Interviewer: How does a helical minibinder hold on to a site made largely of loops, where charged groups and exposed backbone lie among greasy side chains? The target is a DUF4138 domain-containing protein from Flavobacteriaceae, and the binder has 71 residues.

The target sequence is: MKQFLFAACLLAFFSVQAQDNHVDRVQIGDQLVLGAPSGSHYKHVDVPRKNFIIKRGGIANLSALVNESVTITDISYGKTSLVTFKRTDGKKFFRVYKTLTARLNEAVDAGEVKIPDGTNMLP

The starting binder is: SPPEEEEKEEEKRYLIRNIQMITRRIFAYMAAGDSPRDRKKIAIHKKQLIKLAKKVGEPATIAAVLAVVAL

A model of the two together, with the target as the first chain:
């Protein structure tokens, strides 16, 4: 067992420094807060177009996203790390979508998503 | 090198970096104790490690991830 310290090859990877990467600060189950769009529309939060929301019987009130508390349900890691989230209160977005997605690093940098203080406090 | 090959290599670097970060989390949870909540988080992170190792596809990376998962 001690001689399988080639798991220690992965421990040597601990010398690699994390850079400005907000996805490292969160995990599945963490809460985020949605902010305002960084332009006329969200750039890094994938919000359906208003006509698609209406066609599904939803209410296309995009200002309702601002300051909404959301809970991460999935993270797809990669060069562009996608987070999937639901409303923390359990209700659907625009009455019709259970989840939305965001490019987390870009969304945080643009102010479209906020990571609350104390998120991802490792023991 | 061709742009597609550079993009693939860049993606691999990000995947390896994510493997390292998730591994640090697993060790932190293991060091904190043996609560059911932490065991659940460890299991979720181990599944994510396996997915990432398959994406990277390098034998050394797969072997290292399997060793971590076996802990």

Designer: It has to cover nonpolar surface while giving partners to the polar groups it shields from water. All structures and outcomes here are computed predictions, with no experimental check. Each mutant is compared with the parent, the best design up to that point.

Interviewer: Should I worry that L to Q at position 15 might wreck binding?

Designer: Yes, binding is predicted to worsen greatly. L15, on the binder's first helix, only grazes target Y77 and G78, yet with glutamine there is no reliable bound arrangement. Such light contacts do not explain so large a loss.

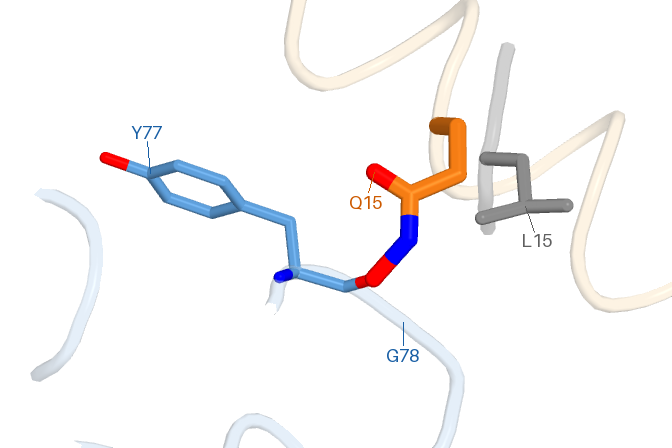
L to Q at position 15 beside target Y77 and G78, with the old side chain gray, the new one orange and target residues blue. Only one of the repeated predictions is pictured each time, with dashes for its possible hydrogen bonds; the description keeps to bonds found in a majority of the models.

Interviewer: Is binding impaired by L to I at position 52?

Designer: Not at all; predicted binding is greatly enhanced, and this becomes the parent. Both side chains rest against target Y77 from the second helix. Binder L15 now settles against target Y77 and G78, and binder Q48 hydrogen-bonds to target D74, while binder M21 leaves Y77. Isoleucine branches closer to the backbone, which may adjust how the helices sit in this parent.

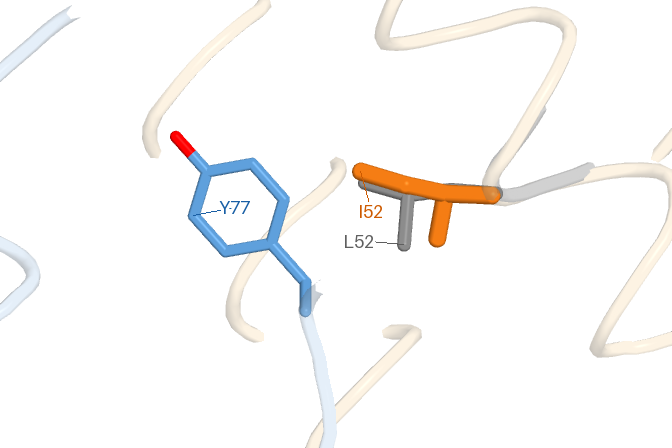
L to I at position 52 beside target Y77, with the old binder laid onto the new pose.

Interviewer: Were the binder to carry R to N at position 17, how would it fare?

Designer: Likely on par with the parent, which stays. The first-helix arginine forms a salt bridge with target D24, whereas the shorter, neutral asparagine finds no lasting partner, and the binder shifts. That bridge appears dispensable.

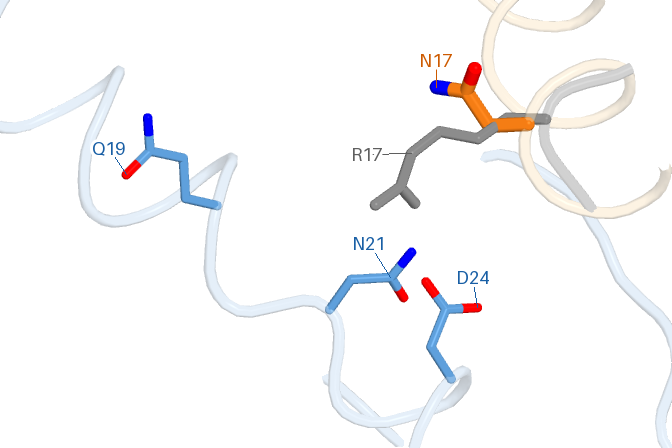
R to N at position 17, with target Q19, N21 and D24.

Interviewer: Does N to H at position 18 weaken or strengthen the grip?

Designer: It weakens the predicted grip, so asparagine stays. Either residue lies against target Y77, but with histidine the binder moves and its L15 loses contact with target G78. The bulkier ring may fit this part of the first helix less well.

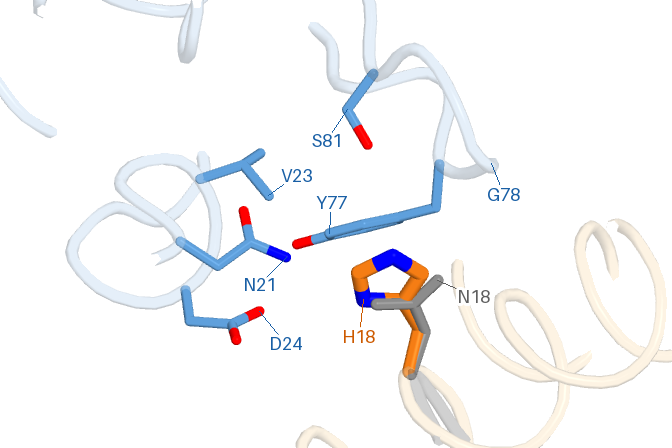
N to H at position 18 near target D24, Y77 and G78, with the old binder laid onto the new pose.

Interviewer: Does the mutant with Y to K at position 29 bind more tightly?

Designer: No; predicted binding is far weaker. The first-helix tyrosine hydrogen-bonds to target Q27 and leans on target L122 and P123. With lysine, the binder cannot be placed with confidence. A flexible, charged chain is probably a poor substitute for a broad ring against those nonpolar residues.

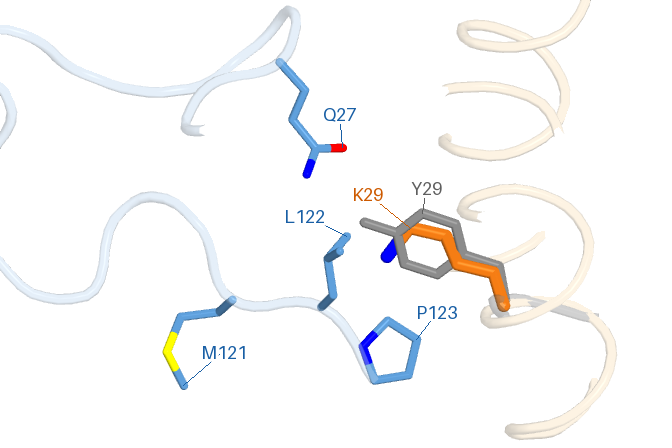
Y to K at position 29 near target Q27, L122 and P123, with the mutant laid onto the parent's pose.

Interviewer: Is E to S at position 4 expected to keep, gain or lose binding?

Designer: It is likely to gain binding, and the edit is carried forward. Position 4 lies in the binder's opening loop, where neither residue makes lasting contact with the target. The pose shifts, but the contacts leave the improvement unexplained.

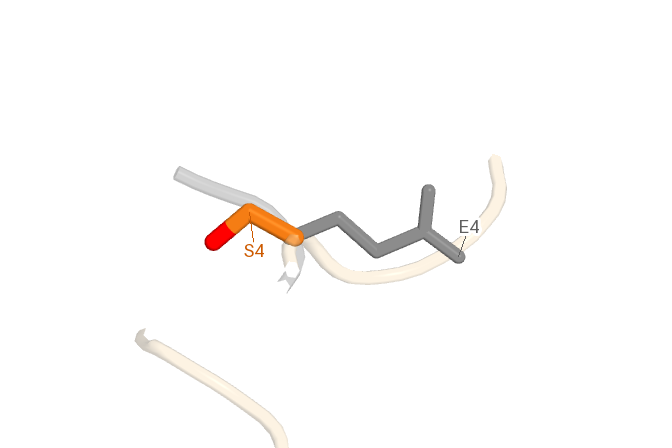
E to S at position 4, with the old binder laid onto the new pose and no target residue close enough to draw.

Interviewer: I'm worried F to L at position 27 might spoil binding. Should I be?

Designer: No, predicted binding seems unaffected, and the parent stays. Neither side chain engages the target steadily from this first-helix position, so the aromatic ring appears unnecessary for the interface.

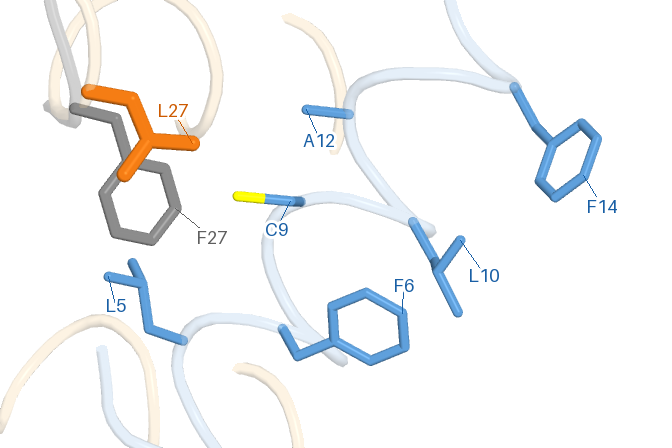
F to L at position 27, with target F6, L10 and F14 among the residues drawn.

Interviewer: Does R to Y at position 24 impair binding?

Designer: No, it is predicted to be preserved. The first-helix arginine just brushes target V16, while tyrosine rests on target L122, and binder N18 gains a hydrogen bond to the backbone of target G78. These added contacts bring no clear advantage, so arginine stays.

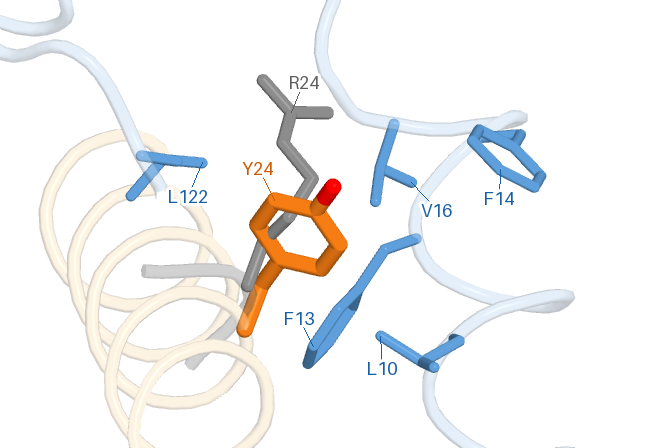
R to Y at position 24, with target residues including V16 and L122.

Interviewer: How would the binder fare with K to M at position 41?

Designer: Better than the parent, by prediction, so it takes over. Lysine on the second helix hardly reaches target Q27, whereas methionine packs against it. An uncharged, flexible side chain may be easier to tuck against glutamine, since there is no charge to strip of water.

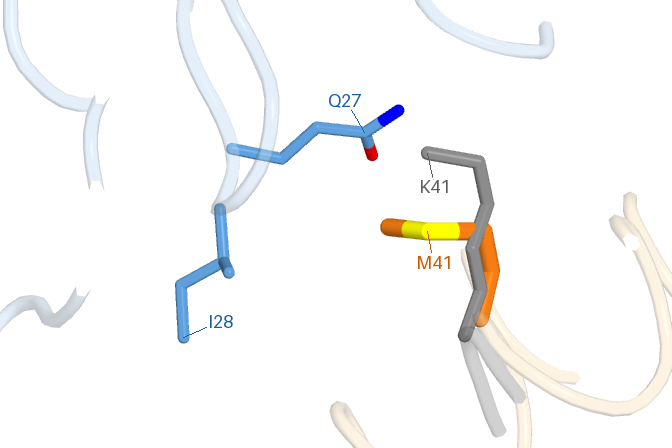
K to M at position 41 beside target Q27 and I28.

Interviewer: Together, do E to A at position 6 and I to L at position 22 weaken or strengthen the grip?

Designer: They strengthen the modelled grip, and both are carried forward. Position 6 has no steady target contact either way, and position 22 keeps its contact with target Y77. Binder N18 gains a hydrogen bond to the backbone of target G78. Both new residues suit helices and might steady the first one, but neither edit can be credited alone.

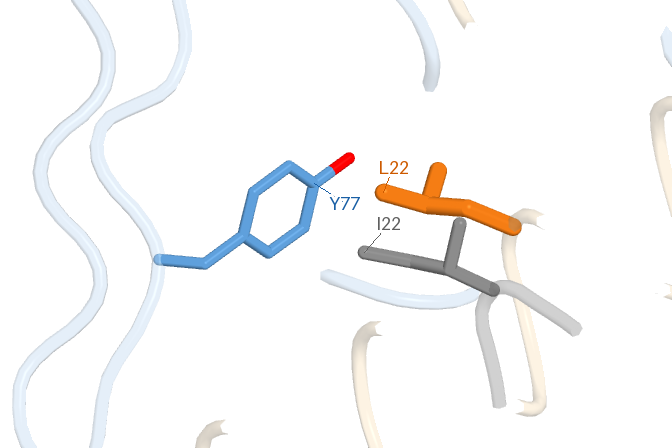
I to L at position 22 beside target Y77.

Interviewer: With N to V at position 18 and M to L at position 21, is binding tighter?

Designer: No, computed binding is essentially unchanged, and the parent stays. Valine keeps the contact with target Y77, but its side chain cannot hydrogen-bond to G78. Methionine touches target D24 and Y77 in this parent, while leucine touches only D24. The binder shifts: its E10 and Y14 leave target K79, Y14 hydrogen-bonds to target D24, and its A32 meets target P123. Gains may offset losses.

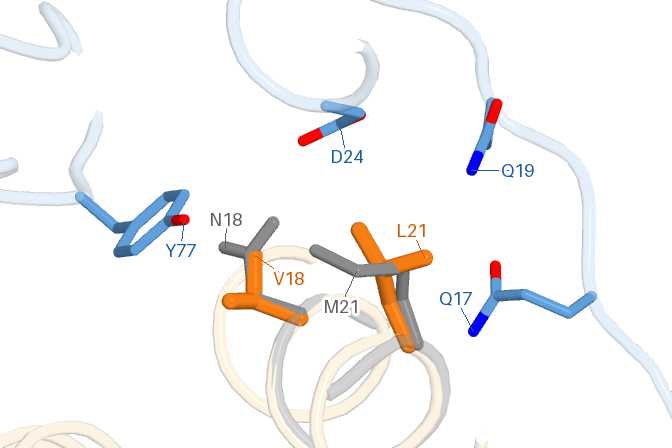
N to V at position 18 and M to L at position 21 near target D24 and Y77, with the old binder laid onto the new pose.

Interviewer: Would R to Y at position 25 keep, gain or lose binding?

Designer: It is expected to lose a great deal. From the first helix, arginine hydrogen-bonds to the backbone of target D24 and V26 and lies against target L122. Tyrosine leaves no dependable pose, probably because its single hydroxyl cannot replace arginine's spread of hydrogen-bond donors.

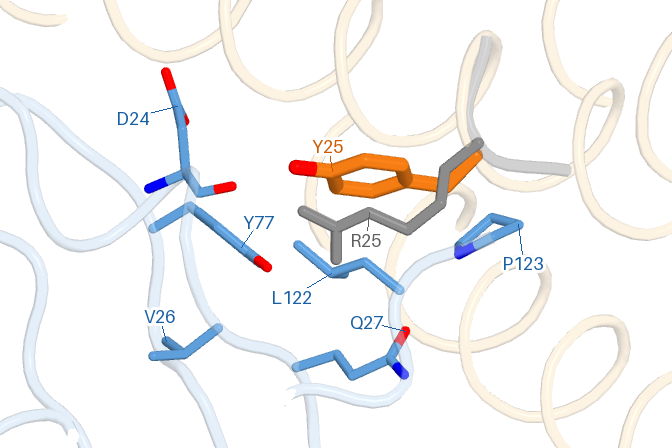
R to Y at position 25 near target D24, V26 and L122, with the mutant laid onto the parent's pose.

Interviewer: Should I worry about combining R to H at position 17 with I to L at position 52?

Designer: No, the pair is predicted to leave binding alone, and the parent stays. Binder R17 now rests on target Q17, while histidine packs against target D24 and hydrogen-bonds to it. Leucine at 52 still meets target Y77, but binder L15 loses target G78. Given isoleucine's earlier advantage, histidine may be compensating, or this parent may depend less on isoleucine.

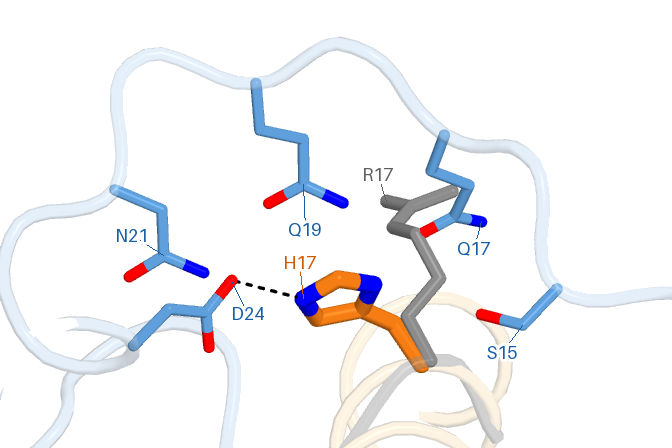
R to H at position 17 near target Q17 and D24, with the old binder laid onto the new pose.

Interviewer: Is binding impaired by R to E at position 37?

Designer: No, modelled binding is preserved, and the parent is retained. The second-helix arginine lies against target M121, while glutamate has no stable partner. Tolerating both a lost contact and a reversed charge suggests that this position contributes little.

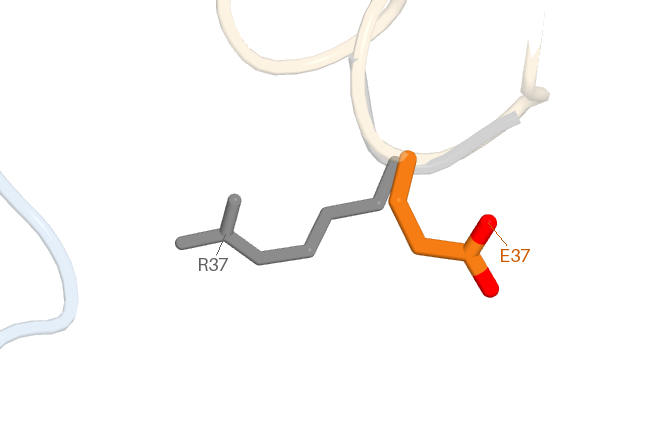
R to E at position 37, with the old binder laid onto the new pose and no target residue close enough to draw.

Interviewer: Were the binder to carry R to D at position 25, how would it compare?

Designer: Likely far worse than the parent. Arginine's bonds to the backbone of target D24 and V26 give way to no convincing bound pose. Aspartate is short, negative and lacks a side-chain donor. Together with the tyrosine result, this suggests that the loop needs arginine's reach and multiple donors.

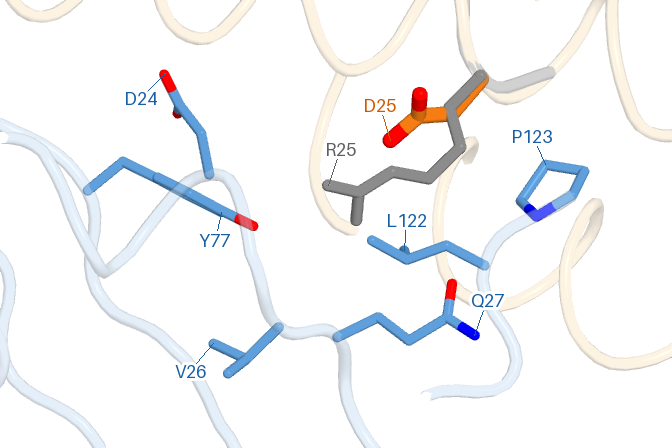
R to D at position 25 near target D24, V26 and L122, with the mutant laid onto the parent's pose.

Interviewer: Does Y to E at position 29 strengthen or weaken the hold?

Designer: It is predicted to weaken it, so tyrosine stays. In this parent, tyrosine hydrogen-bonds to target Q27 and the backbone of M121 while covering P123. Glutamate only skims Q27. Binder A28 also loses target P123, and binder H45 loses target Q27, so the ring may help seat its neighbours.

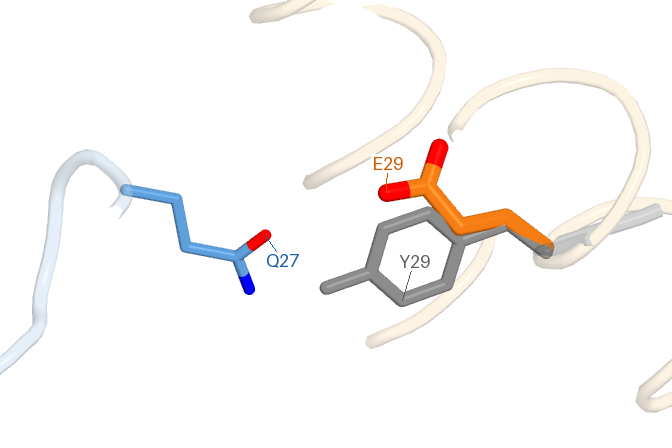
Y to E at position 29 beside target Q27, with the old binder laid onto the new pose.

Interviewer: Does Y to H at position 29 give tighter binding?

Designer: No; computed binding is far weaker. Histidine holds none of tyrosine's contacts steadily, and binder N18 loses its bond to the backbone of target G78. A ring alone seems insufficient: tyrosine's length, broad face and hydroxyl probably work together.

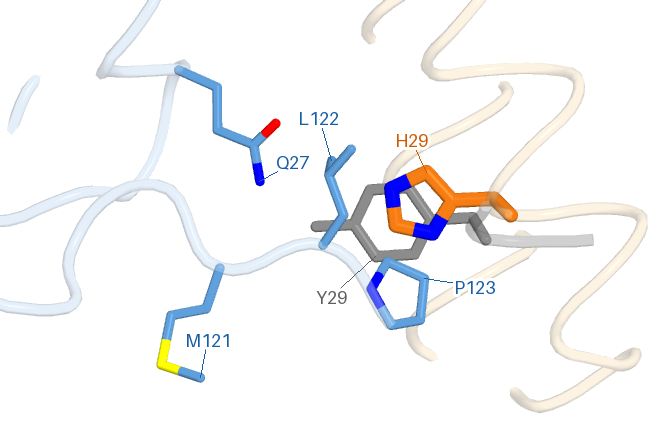
Y to H at position 29, with target Q27, M121, L122 and P123.

Interviewer: Which design comes out best overall?

Designer: The one carrying E to S at position 4, E to A at position 6, I to L at position 22, K to M at position 41 and L to I at position 52. It is predicted to bind far better than the start, with a confidently modelled interface.

Its sequence is: SPPSEAEKEEEKRYLIRNIQMLTRRIFAYMAAGDSPRDRKMIAIHKKQLIKIAKKVGEPATIAAVLAVVAL

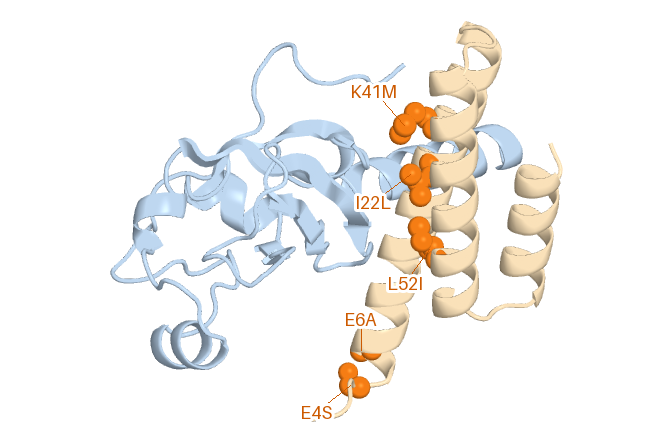
The whole final complex, with the target pale blue, the binder pale orange and side chains that differ from the start as orange spheres.

Interviewer: What does this target want from a binder?

Designer: The predictions favor arginine at binder position 25, bonding to the backbone of target D24 and V26, and tyrosine at 29, spanning target Q27, M121 and P123. Around target Y77 and G78, they favor leucine at 15, a compact residue such as asparagine at 18, and branched nonpolar side chains at 22 and 52, though isoleucine's advantage at 52 may depend on context. Methionine at 41 suits target Q27, and serine at 4 helps without a steady contact.

Binder positions 17, 24, 27 and 37 tolerate the replacements tried. The predictions argue against glutamine at 15, histidine at 18, tyrosine or aspartate at 25, and lysine, glutamate or histidine at 29.